Target, a DUF2285 domain-containing protein from Alphaproteobacteria: MSDPADVPGEHIPLDTAELTDYDRAHFKHYIMMLDGDAAGASWQEIMRIVFQVDPDADPARCKRRFDAHLSRARWMTRKGYKQLLDEHR

Starting nanobody: QVQLQESGGGLVQAGGSLRLSCAASGSISRFLVIGWYRQAPGKQRELVAHSLKGGTKNYADSVKGRFTISRDNAKNTVYLQMNSLKPEDTAVYYCNAILVDDSNTLLFYWGQGTQVTVSS

Backbone model:
């Protein structure tokens, strides 16, 4: 599989058991989101700063993108991080 | 180029404690993630603990409540405090760091490892 980030209209990671190219390209974003969330930043602030999008333009869609990315970022700390490191051992 | 050097391993009886150190040749405040992995003979390398740049910490279930990761930015050193050690904790422990360069490329650094042996 070449690029799950091609899912139309959402720009969200795939919910899959394996590390994807989208994940590799967004690793910094995931780390920034996790730290921002832990520090109490709002989802709007995180999306504006990390993804450089306007959360007010389509709030419902933006919130869905935030939730999907945060969920994937948490998977990265449990599973994906190990897969990423194994690729570079 | 960042270099990582582990120290503090050794032989300890079950129930004992050890503190591992990971000394970095550059500023550890720049790492996106820095952490500890371990590998026992014949097993896959597994995450023990890691610390994200903003201070978020995560631990493997098998070590929660017993191990604590911490940083000393002044010494460019990351620590793993290991309490209530069990024979199952016997492994080579590796320090690892991830940075992002100016081209948004991930850079990976590993130490050479330090042996921890927990006798029953």
């Amino acid at each position: 599989m070449s690029d799950p980030a091609d899912v139309p209209g959402e720009h969200i990671p795939l919910d899959t058991a394996e590390l994807t190219d989208y994940d590799r390209a967004h690793f910094k974003h995931y780390i920034m989101m996790l730290d921002g969330d832990a520090a109490g930043a709002s989802w709007q602030e995180i999306m504006r700063i990390v993804f450089q999008v306007d959360p007010d333009a389509d709030p419902a869609r933006c919130k869905r993108r935030f939730d999907a990315h945060l969920s994937r970022a948490r998977w990265m700390t449990r599973k994906g991080y190990k897969q990423l490191l194994d690729e570079h051992r | 180029q960042v270099q990582l050097q582990e120290s503090g391993g050794g032989l300890v009886q079950a129930g004992g404690s050890l503190r591992l150190s990971c000394a970095a040749s550059g500023s550890i405040s720049r790492f996106l993630v820095i952490g500890w992995y371990r590998q026992a003979p014949g097993k896959q390398r597994e995450l023990v603990a890691h610390s994200l740049k903003g201070g978020t910490k995560n631990y493997a279930d098998s070590v929660k409540g017993r191990f604590t990761i911490s940083r000393d930015n002044a010494k460019n050193t990351v620590y793993l405090q290991m309490n209530s050690l069990k024979p199952e904790d016997t492994a080579v422990y590796y320090c690892n760091a991830i940075l992002v360069d100016d081209s948004n490329t991930l850079l990976f650094y590993w130490g050479q490892g330090t042996q921890v042996t927990v006798s029953s």

The site was largely helical. Target residues Phe27, Ile31, Leu34, Tyr81, Leu84 and Leu85 offered a hydrophobic surface, accompanied by polar residues including Arg24, Lys28, Asp35, Asp86 and His88. Every structure and binding outcome described here was computed rather than measured. Numbering is sequential along each chain, with no antibody scheme applied. All substitutions were in the nanobody, and each variant was built on the incumbent, the best design up to that point.

## Variant 1

Ile98 to Val and Phe108 to Val, both in CDR3, gave a better predicted binder, which became the incumbent. Val98 kept target Phe27 and Tyr81 but released Leu85, while Val108 kept Leu85 and His88 but released Leu84. Nanobody Asn104 gained a hydrogen bond to the backbone of target Ala25, and Leu106 reached target Arg24. The smaller side chains may have let the loop settle differently.

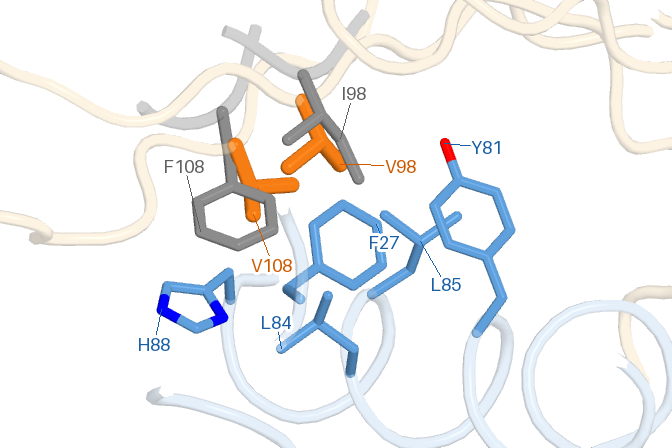
Ile98 to Val and Phe108 to Val near target Phe27, Tyr81, Leu84, Leu85 and His88, with old side chains gray, new ones orange and target residues blue. In every panel, a dashed line is a polar contact in that particular model; the text follows the consensus of the predictions, so the two can differ.

## Variant 2

His50 to Arg in CDR2 with Leu106 to Phe in CDR3 produced a predicted loss. Arg50 stayed against target Tyr81 and hydrogen-bonded to the Thr77 backbone, and Phe106 added target His88 to the leucine's contacts. However, framework Tyr37 left target Tyr81 and Lys82, suggesting that the bulkier pair disturbed packing elsewhere.

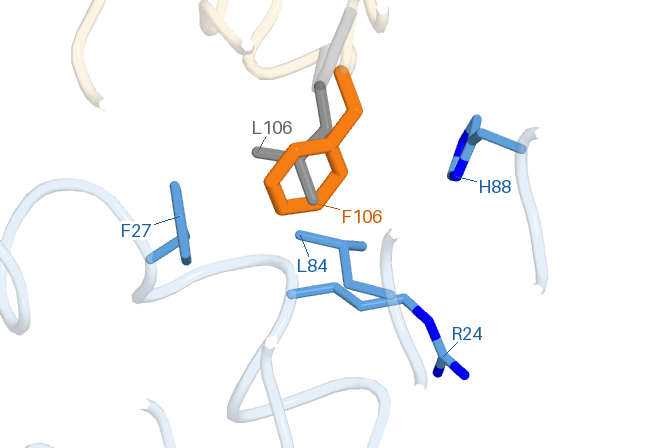
Leu106 to Phe beside target Arg24, Phe27, Leu84 and His88.

## Variant 3

Gly54 to Ser in CDR2 and Val108 to Ile made a much poorer predicted binder. Ser54 added a hydrogen bond to target Asp35, and Ile108 reached target Leu84, but nanobody Thr56 lost its backbone bond to Asp35. The serine may have rearranged an already suitable loop.

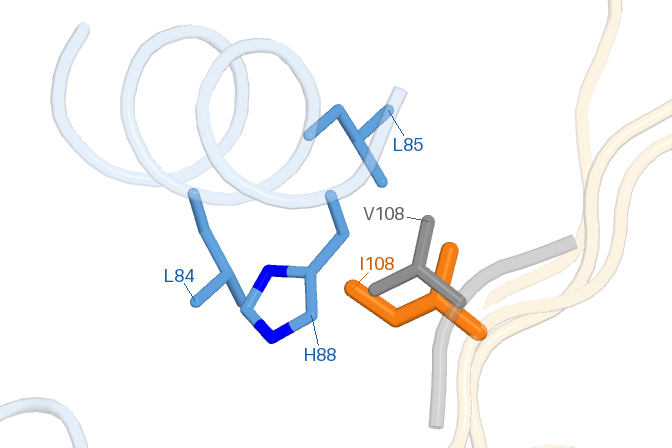
Val108 to Ile beside target Leu84, Leu85 and His88.

## Variant 4

Gly54 to Arg together with Leu106 to Trp led to a large predicted loss. Arg54 kept the backbone bond to target Asp35 but formed no salt bridge, and Trp106 extended to target His88. Nanobody Leu32 and Val33 both came away from target Ile31, possibly displaced by the added bulk.

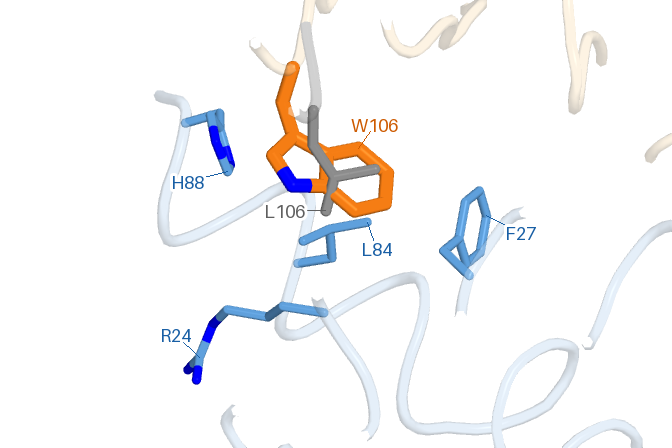
Leu106 to Trp beside target Arg24, Phe27, Leu84 and His88.

## Variant 5

Arg30 to Ser in CDR1 and Asn58 to Gly in CDR2 yielded a predicted gain, and both were carried forward. Position 30 had no persistent contact in either form, and Asn58 had only grazed target Thr77. Framework Leu47 regained target Tyr81 while other packing lapsed, so the contacts did not explain the gain.

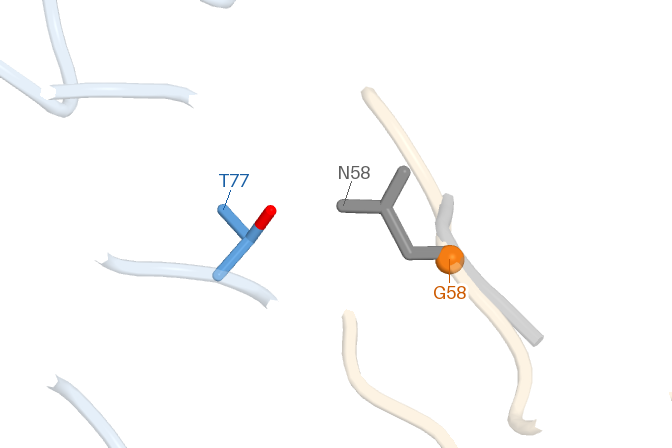
Asn58 to Gly near target Thr77.

## Variant 6

With Gly55 to Ala in CDR2 and Asn104 to Thr in CDR3, the nanobody was a far poorer predicted binder. Position 55 remained marginal to target Asp35. The shorter Thr104 lost the hydrogen bond to the target Ala25 backbone, and nanobody Thr56 left target Ala38. Either the missing bond or reduced loop flexibility could have been responsible.

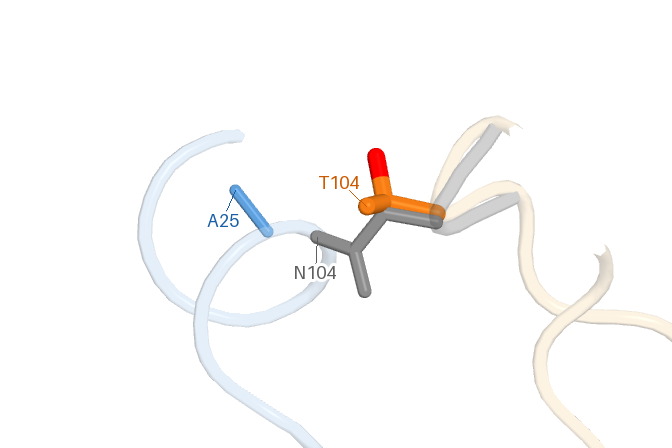
Asn104 to Thr near target Ala25.

## Variant 7

Leu32 to Val in CDR1 and Thr56 to Val in CDR2 caused a large predicted loss. Val32 retained target Phe27 but no longer reached Lys28. Valine resembles threonine in shape but lacks its hydroxyl, and Val56 merely rested against target Asp35, without the former side-chain and backbone hydrogen bonds.

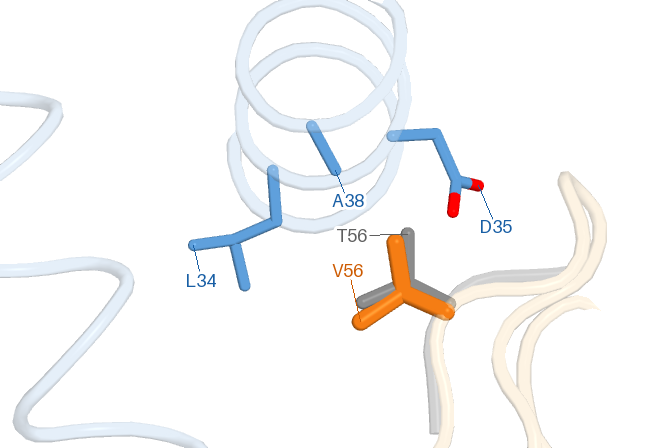
Thr56 to Val beside target Leu34, Asp35 and Ala38.

## Variant 8

Thr56 to Met combined with Val108 to Ser gave a much poorer predicted binder. The complex could not be placed with confidence, leaving the new contacts unknown. Methionine lacks the hydroxyl that had engaged target Asp35, and serine offers less nonpolar surface to target His88.

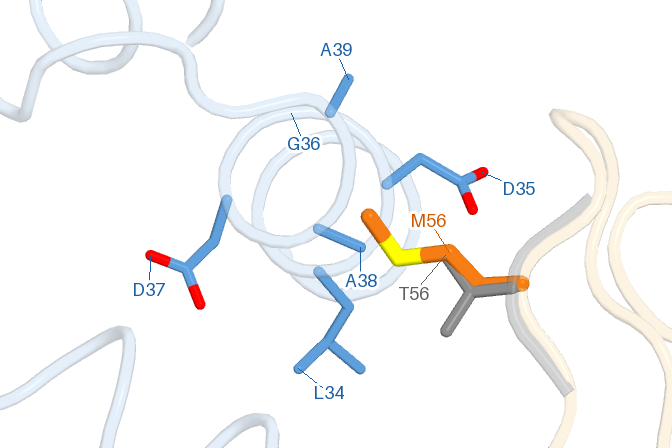
Thr56 to Met, laid onto the incumbent's pose, near target Leu34, Asp35 and Ala38.

## Variant 9

Leu52 to Tyr and Thr56 to Arg, both in CDR2, brought a large predicted loss. Tyr52 kept target Ile31 but gave up Leu34 and Asp35. Arg56 lay against target Leu34 and Ala38 and replaced the threonine's hydrogen bonds with a salt bridge to Asp35. Charge complementarity apparently could not offset the altered fit.

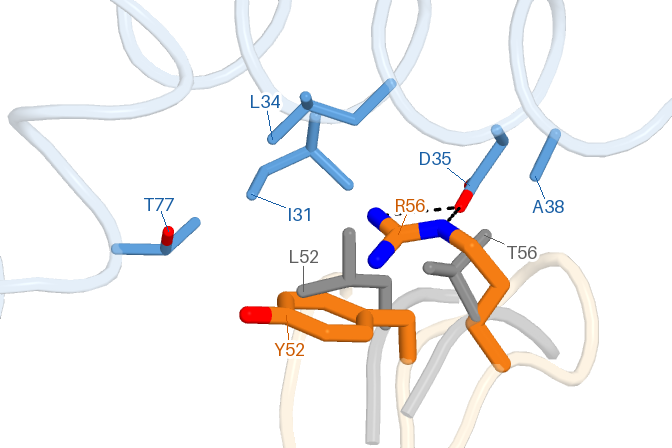
Thr56 to Arg and Leu52 to Tyr near target Ile31, Leu34, Asp35 and Ala38.

## Variant 10

Ile34 to Val in CDR1, Lys53 to Ile in CDR2 and Leu99 to Ser in CDR3 made a better predicted binder and a new incumbent. Before and after, position 34 only brushed target Tyr81, position 53 brushed Ile31 and Asp35, and position 99 had no lasting contact. Nanobody Val108 gained target Leu84, so the benefit may have been indirect.

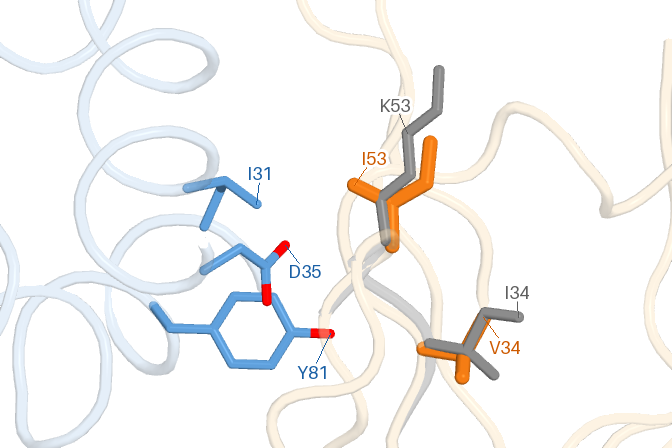
Lys53 to Ile and Ile34 to Val near target Ile31, Asp35 and Tyr81.

## Variant 11

Gly55 to Leu with Leu106 to Phe resulted in a large predicted loss. Leu55 hardly engaged target Asp35, while Phe106 again reached target His88. Framework Tyr37 lost target Lys82 and its hydrogen bond to Asp86, and Leu47 lost target Tyr81, consistent with a shift in how the nanobody sat.

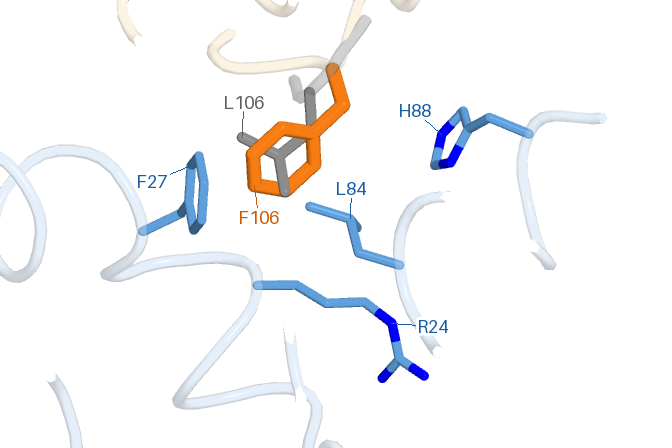
Leu106 to Phe against target Arg24, Phe27, Leu84 and His88.

## Variant 12

Leu32 to Ile and Leu106 to Ile produced a far poorer predicted binder. Both kept their target partners: Phe27, Lys28 and Ile31 for position 32, and Arg24, Phe27 and Leu84 for position 106. Yet the same framework contacts vanished as in variant 11. Branching closer to the backbone may have mattered despite unchanged size.

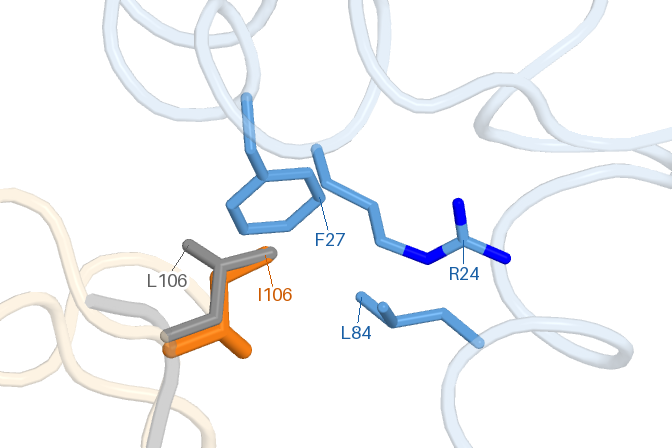
Leu106 to Ile beside target Arg24, Phe27 and Leu84.

## Variant 13

Ile53 to Arg and Val108 to Phe amounted to a predicted loss. Arg53 stayed peripheral, and the restored Phe108 contacted target Leu84 and His88 but not Leu85. Nanobody Asn104 lost its bond to target Ala25, which had first appeared when valine replaced this ring, hinting that bulk here shifted CDR3.

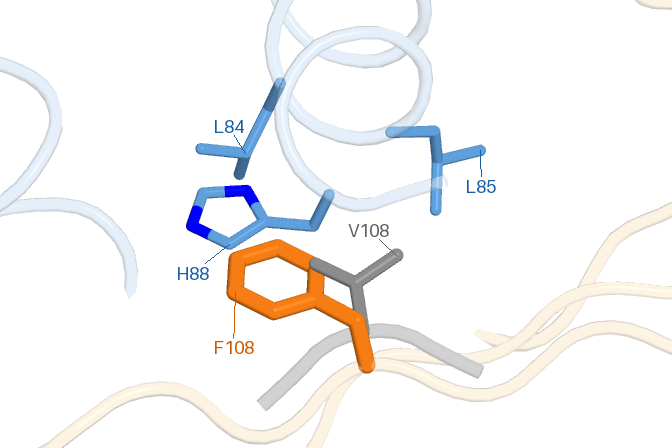
Val108 to Phe beside target Leu84, Leu85 and His88.

## Variant 14

A large predicted loss followed Ala97 to Glu and Leu106 to Thr in CDR3. Ala97 had skimmed target Tyr81, whereas Glu97 found no stable partner. The shorter, more polar Thr106 kept target Leu84 but lost Arg24 and Phe27. Nanobody Val98 and Val108 also left Leu84, suggesting a loosened hydrophobic cluster.

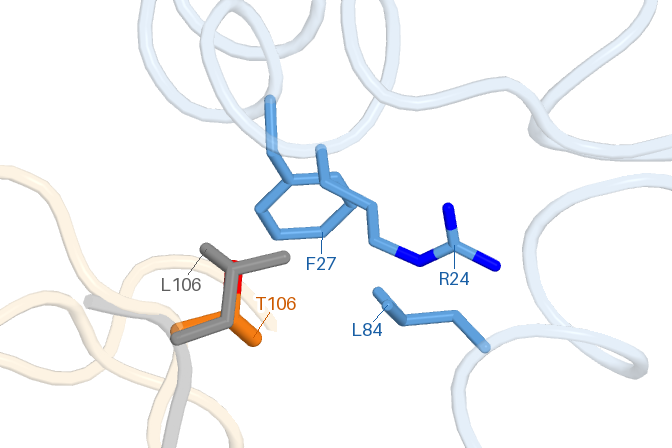
Leu106 to Thr near target Arg24, Phe27 and Leu84.

## Variant 15

Val98 to Glu paired with Val108 to Ile was a much poorer predicted binder. Glu98 retained target Phe27 but lost Tyr81 and Leu84, and Ile108 also lost Leu84. A carboxylate was probably ill suited to this nonpolar surface, although Ile108 had also accompanied a large predicted loss in variant 3.

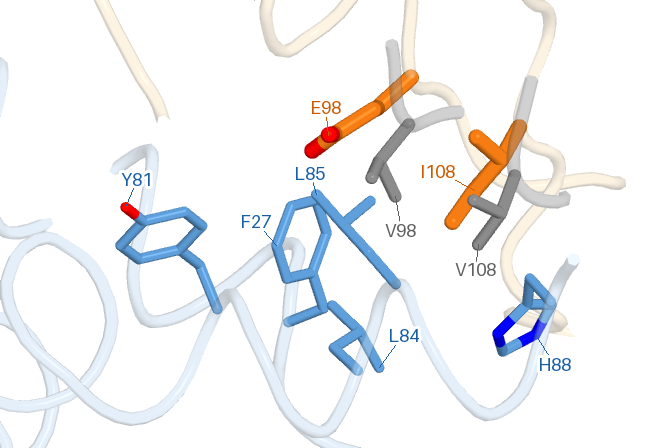
Val108 to Ile and Val98 to Glu near target Phe27, Tyr81, Leu84, Leu85 and His88.

## Variant 16

Leu32 to His and Thr56 to Ser gave a predicted loss. His32 kept target Lys28 but abandoned the hydrophobic Phe27 and Ile31. Ser56 preserved the hydrogen bonds to target Asp35 but, lacking the methyl group, lost Ala38. The retained hydroxyl may explain why this loss was milder than those of other variants altering Thr56.

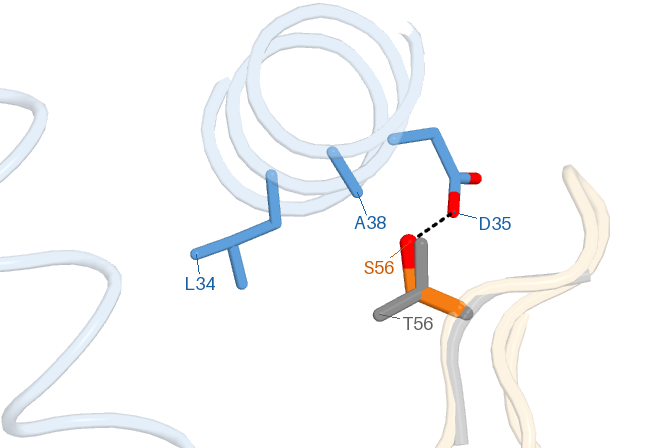
Thr56 to Ser beside target Leu34, Asp35 and Ala38.

## Variant 17

Gly55 to Arg with Leu106 to Phe made a far poorer predicted binder. Arg55 scarcely met target Asp35 despite its opposite charge, and Phe106 kept the leucine's partners. Framework Tyr37 and Leu47 lost the same contacts as in variant 11. Every variant replacing Gly55 showed a large predicted loss, perhaps because the loop needed glycine's backbone freedom.

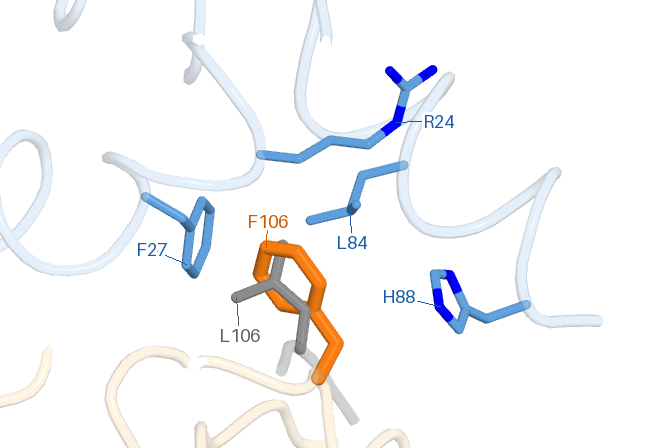
Leu106 to Phe near target Arg24, Phe27, Leu84 and His88.

## The resulting design

Variant 10 was the best overall, a far better predicted binder than the starting nanobody, with a confidently modelled interface. It carried Arg30 to Ser, Ile34 to Val, Lys53 to Ile, Asn58 to Gly, Ile98 to Val, Leu99 to Ser and Phe108 to Val.

Its sequence: QVQLQESGGGLVQAGGSLRLSCAASGSISSFLVVGWYRQAPGKQRELVAHSLIGGTKGYADSVKGRFTISRDNAKNTVYLQMNSLKPEDTAVYYCNAVSVDDSNTLLVYWGQGTQVTVSS

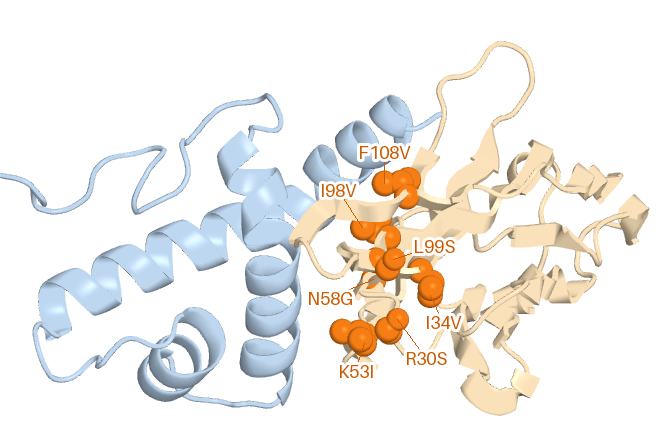
The whole final complex, with the target pale blue, the nanobody pale orange and side chains that differ from the start as orange spheres.

## What the predictions favor

No substitution was tested alone, so preferences at individual positions are inferences. The predictions favor compact aliphatic side chains over the target's hydrophobic surface: nanobody Leu32, Val33 and Leu52 around target Phe27, Ile31 and Leu34, and Val98, Leu106 and Val108 across target Phe27, Tyr81, Leu84 and Leu85.

They also favor particular polar contacts. Target Asp35 was best served by the nanobody's Gly54 backbone and by Thr56, with glycine between them, and the target Ala25 backbone by Asn104. Framework Tyr37, Leu47 and Trp110 completed the interface along target Tyr81 to Arg89, with Tyr37 hydrogen-bonding to Asp86.

The predictions argue against replacing nanobody Gly54 or Gly55, removing the hydroxyl at 56, placing charge at 98, or exchanging the leucines at 32 and 106, even for isoleucine. Aromatic rings at 106 or 108 were also disfavored, and an added local contact often came with contacts lost elsewhere.